Scientist: The target is an AtuA-like ferredoxin-fold domain-containing protein: MTRHSPRTAKLHDLASARAGDKGDTASIAVIADTREAYAAIKAQLTPERLRAEFPDRFRGPVRRYELPALLALNFVAERALDGGVNASLNLDAHGKALSYLLLGMEIELPGG

The starting binder is a nanobody, with both chains numbered sequentially rather than by an antibody scheme: DVQLVESGGGLVQPGGSLRLSCAASGFTFSSSRMGWFRQAPGKEREFIGAIYGSASTTYYADSEQGRFTISRDNSKNTLYLQMNSLRPEDTAVYYCAKTFYYDDSRRGASDYDYWGQGTLVTVSS

A model of the two together, with the target as the first chain:
Amino acid sequence: MTRHSPRTAKLHDLASARAGDKGDTASIAVIADTREAYAAIKAQLTPERLRAEFPDRFRGPVRRYELPALLALNFVAERALDGGVNASLNLDAHGKALSYLLLGMEIELPGG
Amino acid sequence: DVQLVESGGGLVQPGGSLRLSCAASGFTFSSSRMGWFRQAPGKEREFIGAIYGSASTTYYADSEQGRFTISRDNSKNTLYLQMNSLRPEDTAVYYCAKTFYYDDSRRGASDYDYWGQGTLVTVSS
Repeated sequence: MTRHSPRTAKLHDLASARAGDKGDTASIAVIADTREAYAAIKAQLTPERLRAEFPDRFRGPVRRYELPALLALNFVAERALDGGVNASLNLDAHGKALSYLLLGMEIELPGG
Repeated sequence: DVQLVESGGGLVQPGGSLRLSCAASGFTFSSSRMGWFRQAPGKEREFIGAIYGSASTTYYADSEQGRFTISRDNSKNTLYLQMNSLRPEDTAVYYCAKTFYYDDSRRGASDYDYWGQGTLVTVSS
């Protein structure tokens, strides 16, 4: 039985992300490019991982919603934004910064 | 190819300590979620715990009583299991393993994709 070495990809090579916010809560949709990418992202891009790898950014509850017909996962992260939505100078920067954080995360793809 | 090679097993008296190592190659170790299992004679592989790649976050089986500590050194591509206050019932072959899942509910041997050959720990007077 042959199991080829896994290869590592950045999330931005496998998916796109769209961010929004409401108060200090961030919403991040991750839309996979293919069904294979969706399966890998679903297994690996979890609320547990986000809190474990970025505890200073994900200080509150993180929930994940699956939209398999769209090959998408939607994350809702409470208390993830400084100053909430009313801090106008930072609004797009905070939500966008979280989407860029996710897009830079590594996803392992099974070999072969 | 992925290789996981455990070492550090041996004979130890009850109450003693051992530190097991798992040398990893063939994949990006620093981003991988890794786990430890053990298999006592005549028993199925038993989950001990797991550790996330870029953080020191660990997760242990509900039966764990605080005697074992999982750690990693990403600069050396090495996973560790520190075992203290060893008892005869800890006698088993110890395995390190790699999973693609970042899901703490996935604690079975079937949830792990790559395995080492194991290292034997014998706890006896």

Where do they meet?

Colleague: The binder covers the target's N-terminal loop from R3 to P6, a strand and loop around E108 and P110, and a largely helical stretch from A43 to A52. CDR3 reaches all three. The structures and binding effects are computed estimates that only experiments could confirm.

Scientist: The starting binder is our working design. True or false: with Y to F at position 52, S to G at 56 and D to N at 113, it binds less well.

Colleague: True, predicted binding is far weaker, with no reliable pose. In CDR2, Y52 originally rests against target E48, R49 and A52, while S56 has no steady contact. CDR3's D113 makes a salt bridge and backbone hydrogen bond with target R3. Losing that charge may matter, but the three effects cannot be separated here.

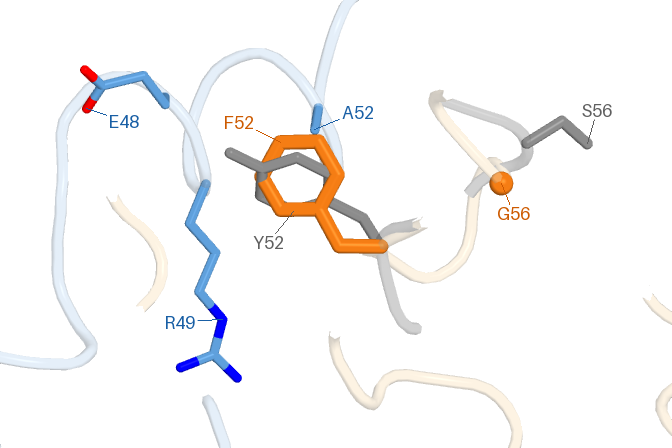
Y to F at 52 and S to G at 56, old side chains gray and new orange, with target E48, R49 and A52 in blue. Dashes in these pictures mark polar contacts in a single prediction; the text counts only contacts that most of the models share.

Scientist: Tighter or looser binding after F to S at position 100?

Colleague: Much looser, in the prediction. This CDR3 ring lies against target P6, E108 and P110, and the mutant finds no convincing placement. Small, polar serine probably cannot replace a broad nonpolar surface against two prolines.

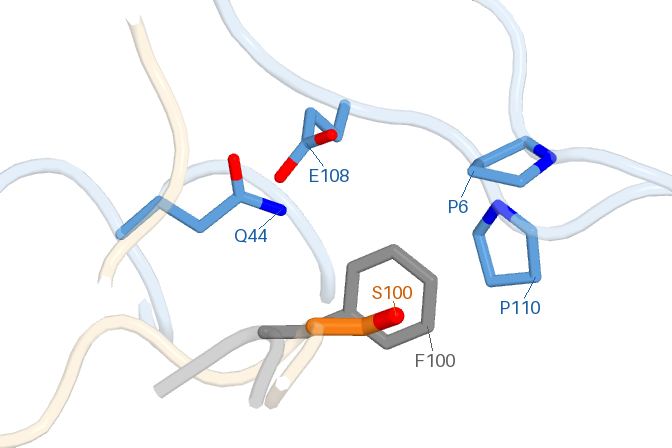
F to S at 100, overlaid on the earlier pose, with target P6, Q44, E108 and P110.

Scientist: Say what T to Y at position 57, K to Y at 98 and D to Y at 104 do to the interaction.

Colleague: They are predicted to loosen it greatly, leaving the pose uncertain. Beforehand, CDR2's T57 touches target A52, while in CDR3, K98 forms a salt bridge with target E108 and D104 grazes target E48. Tyrosine cannot keep that bridge, which is one possible cause.

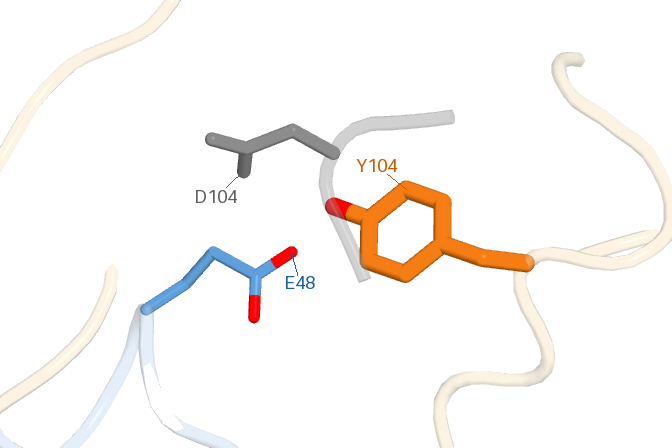
D to Y at 104, overlaid on the earlier pose, with target E48.

Scientist: How does D to I at position 113 compare with the working design in affinity?

Colleague: Its computed affinity falls far short, and no clear pose emerges. Isoleucine has no charge to pair with target R3, so this design seems to depend on the salt bridge.

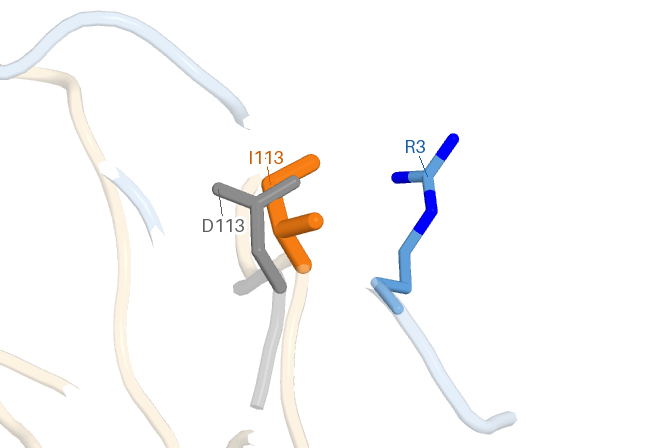
D to I at 113, with target R3.

Scientist: Claim: Y to F at position 52, F to P at 100 and D to P at 104 make a better binder. Agree or disagree?

Colleague: Disagree; modelled binding is much worse, without a dependable pose. The binder loses the aromatic ring against target P6 and P110, and two prolines may also distort CDR3 by restricting its backbone.

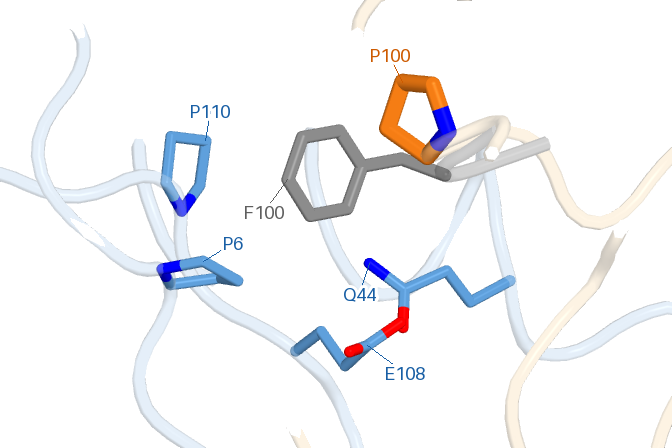
F to P at 100, overlaid on the earlier pose, with target P6, Q44, E108 and P110.

Scientist: True or false: R to M at position 33, F to P at 100 and D to N at 103 weaken binding.

Colleague: True, by a wide predicted margin, and the pose is unresolved. CDR1's R33 has no steady contact to lose, and CDR3's D103 sits near the similarly charged target E48. Any relief from neutralizing it is plausibly outweighed by losing binder F100.

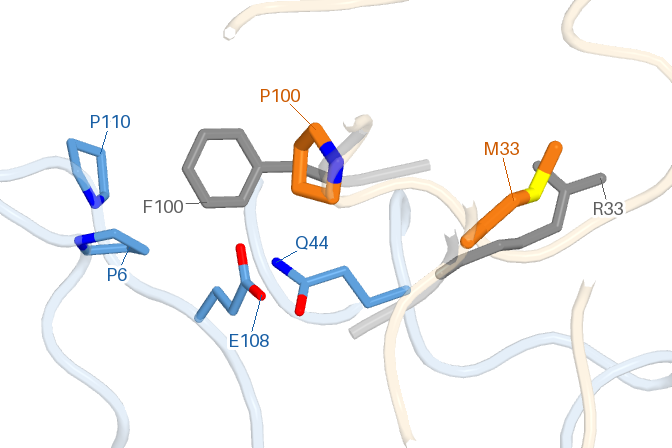
F to P at 100 and R to M at 33, with target P6, Q44, E108 and P110.

Scientist: Tighter or looser after Y to W at position 52?

Colleague: Tighter, by prediction, so this becomes the working design. Tryptophan meets the same target residues, E48, R49 and A52, and its larger ring may cover them better. Elsewhere, binder D1 gains packing and V2 a backbone hydrogen bond with target R3, while binder D104 comes close to the like charge of target E48. Binder V2 leaves target P6, and binder T28 and S31 lose their hydrogen bonds to target T8 and E106.

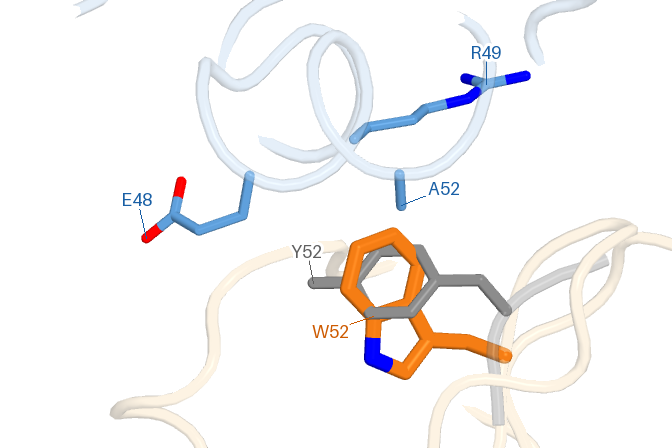
Y to W at 52, with target E48, R49 and A52.

Scientist: Say what Y to K at position 101 does to the interaction.

Colleague: It sharply loosens the modelled interaction, and the binder has no trustworthy placement. CDR3's Y101 rests on target A43, whose methyl group probably suits a ring better than a flexible, charged chain.

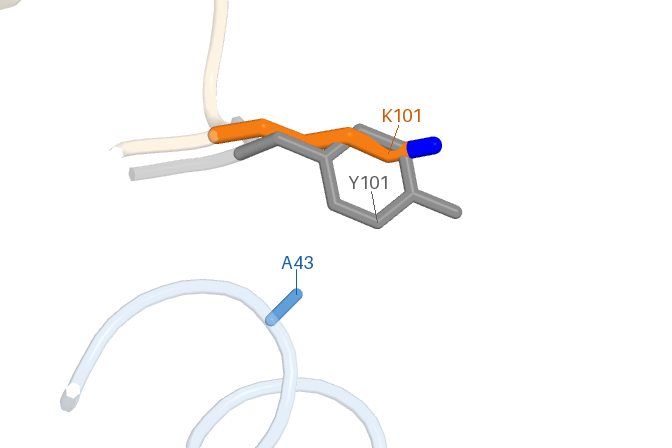
Y to K at 101, with target A43.

Scientist: How does a mutant with W to F at position 52, F to P at 100 and D to R at 104 compare?

Colleague: It falls far below the working design in predicted affinity, with no settled pose. Arginine could in principle attract target E48, but the ring at binder position 52 shrinks and the one at 100 goes. The latter is a likely culprit, given the serine result.

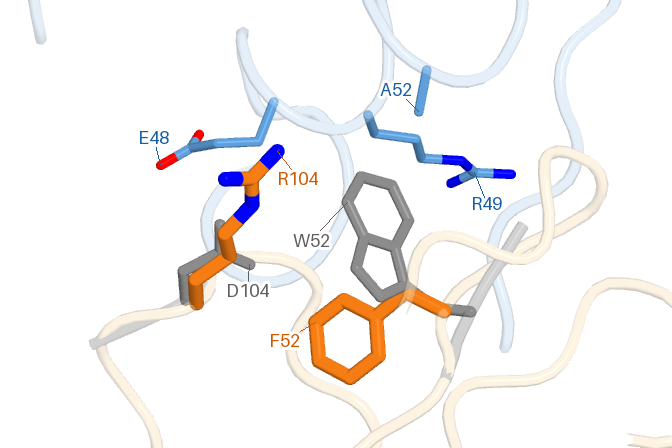
W to F at 52 and D to R at 104, overlaid on the earlier pose, with target E48, R49 and A52.

Scientist: Claim: F to Y at position 27, F to R at 100 and Y to I at 114 improve binding. Agree or disagree?

Colleague: Disagree; binding is expected to be far worse, and the pose is unclear. Binder F27, in CDR1, and F100 both lean on target P6. CDR3's Y114 lies against target R3 and hydrogen-bonds to the backbone of H4. Altering all three rings may undo the grip on that loop.

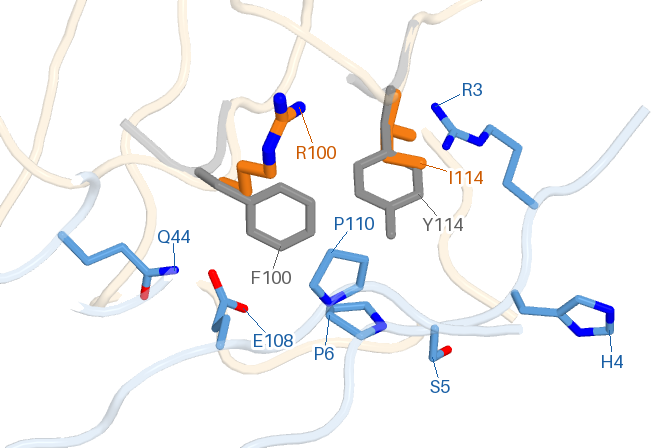
F to R at 100 and Y to I at 114, overlaid on the earlier pose, with target R3 to P6, Q44, E108 and P110.

Scientist: True or false: with F to M at position 27, the binder holds the target less well.

Colleague: True, far less well in the prediction. Yet methionine still touches target P6, and the only loss is the proximity of binder D104 to target E48. The contacts do not explain this drop.

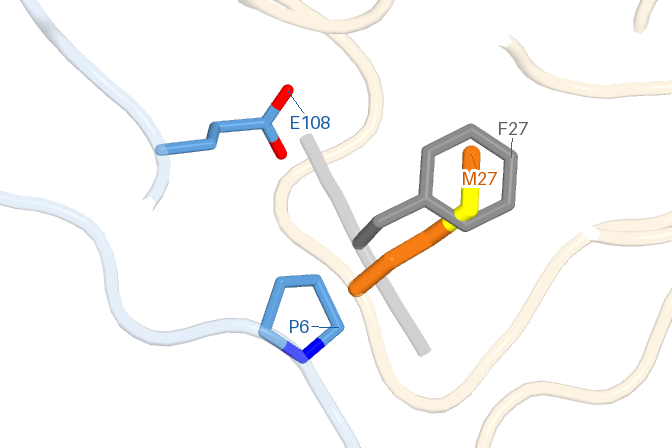
F to M at 27, with target P6 and E108.

Scientist: Tighter or looser after Y to M at position 101?

Colleague: Far looser, as computed, with no reliable pose. Nonpolar methionine fails as lysine does, suggesting that tyrosine's shape against target A43 matters, beyond simply being uncharged.

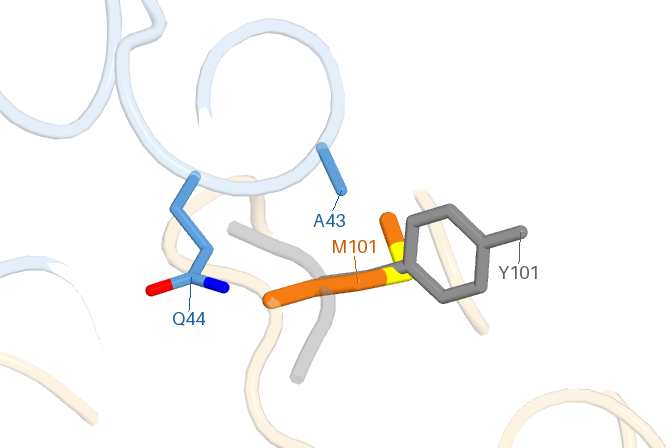
Y to M at 101, overlaid on the earlier pose, with target A43 and Q44.

Scientist: Say what K to D at position 98, F to W at 100 and D to N at 104 do.

Colleague: They greatly loosen predicted binding and leave the placement in doubt. Aspartate turns the salt-bridge partner of target E108 into a like charge, and tryptophan may crowd target P6 and P110. Either could mask a benefit from removing the charge near target E48.

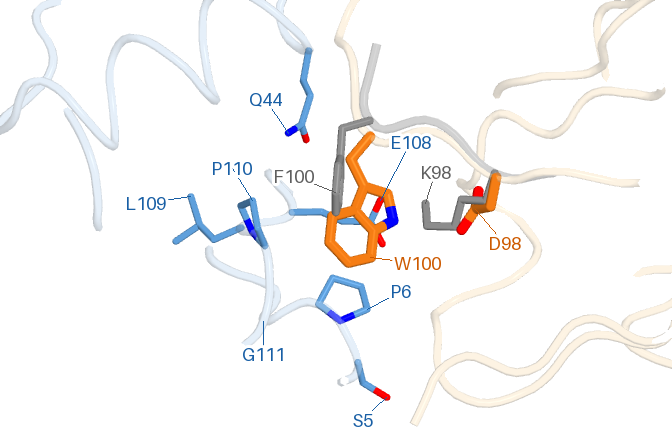
F to W at 100 and K to D at 98, overlaid on the earlier pose, with target residues including P6, E108 and P110.

Scientist: How does F to H at position 100 compare with the working design?

Colleague: It falls far short in expected affinity and has no convincing pose. Histidine keeps a flat ring, but is probably too small or polar for target P6 and P110.

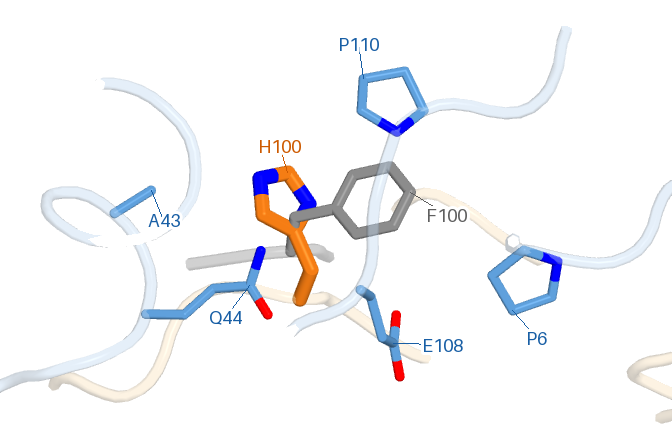
F to H at 100, with target P6, A43, Q44, E108 and P110.

Scientist: Claim: W to F at position 52, S to G at 56 and D to Y at 104 make a better binder. Agree or disagree?

Colleague: Agree, predicted binding is far better, and all three enter the working design. Binder Y104 packs against target E48, replacing a like charge. F52 gives up tryptophan's steady contacts, and position 56 still has none. Binder R33 gains a salt bridge to target E108, while binder F100 and V2 add packing against target L109 and S5, respectively.

Swapping repulsion for packing is a plausible explanation, but no mutant isolates it. All three new residues also occur in earlier, poorer mutants, where accompanying mutations may have hidden a benefit.

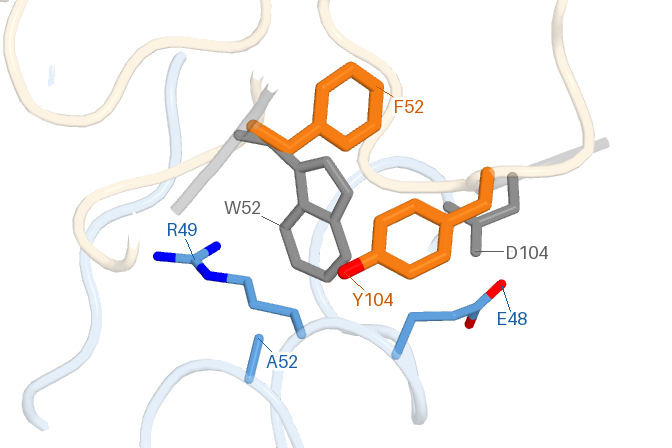
W to F at 52 and D to Y at 104, with target E48, R49 and A52.

Scientist: True or false: K to V at position 98 weakens this working design.

Colleague: True, computed binding is much weaker, with no dependable pose. Short, neutral valine cannot form the salt bridge to target E108, and binder R33 apparently cannot compensate.

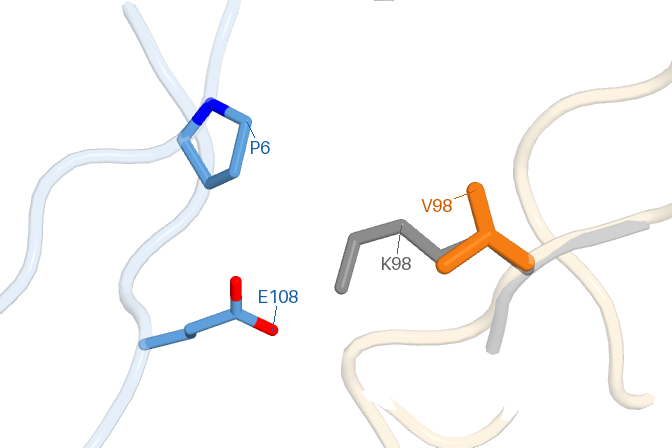
K to V at 98, overlaid on the earlier pose, with target P6 and E108.

Scientist: Tighter or looser after G to F at position 26?

Colleague: Much looser, as modelled. This CDR1 glycine makes a backbone hydrogen bond to target S5, whereas phenylalanine only brushes S5 and P6. Binder D1 also loses its bond to S5, although binder Y114 gains packing on P6. The close approach may need glycine's small size or backbone freedom.

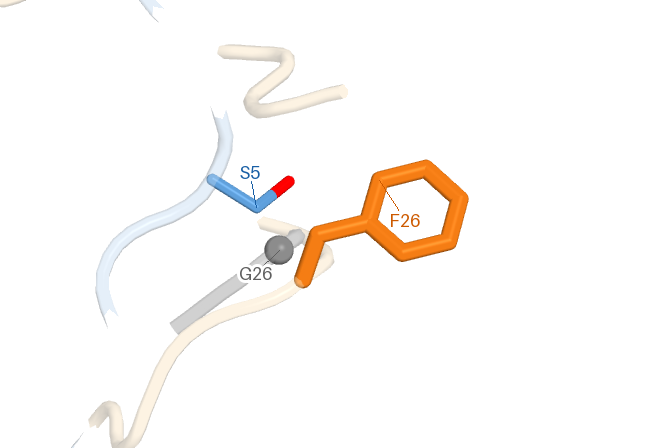
G to F at 26, with target S5.

Scientist: Which design comes out best overall?

Colleague: The one with Y to F at position 52, S to G at 56 and D to Y at 104. It has a confidently modelled interface and is predicted to bind far better than the start: DVQLVESGGGLVQPGGSLRLSCAASGFTFSSSRMGWFRQAPGKEREFIGAIFGSAGTTYYADSEQGRFTISRDNSKNTLYLQMNSLRPEDTAVYYCAKTFYYDYSRRGASDYDYWGQGTLVTVSS

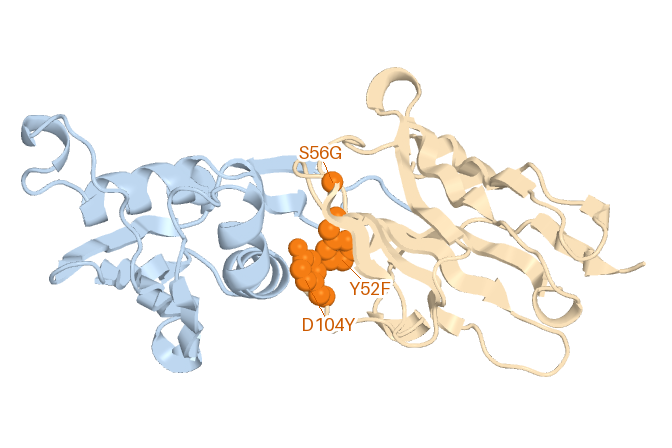
The final complex, with the target pale blue, the binder pale orange and side chains that differ from the start as orange spheres.

Scientist: What does this target want from a binder?

Colleague: The predictions favor an aromatic CDR3: F100 against target P6 and E108 to P110, Y101 on target A43, and Y104 on target E48, the last supported only together with F52 and G56. Binder Y102 and Y114 add packing and hydrogen bonds, though neither is tested alone. Target E108 favors positive partners, supplied by K98 and R33, and the target's N-terminal loop favors binder G26 and F27.

They argue against replacing the binder's rings at 27, 100 or 101, removing the charge at 98, or adding bulk at 26. Keeping binder D113 is prudent too: the starting design appears to need it, although it is not among the final design's steady contacts.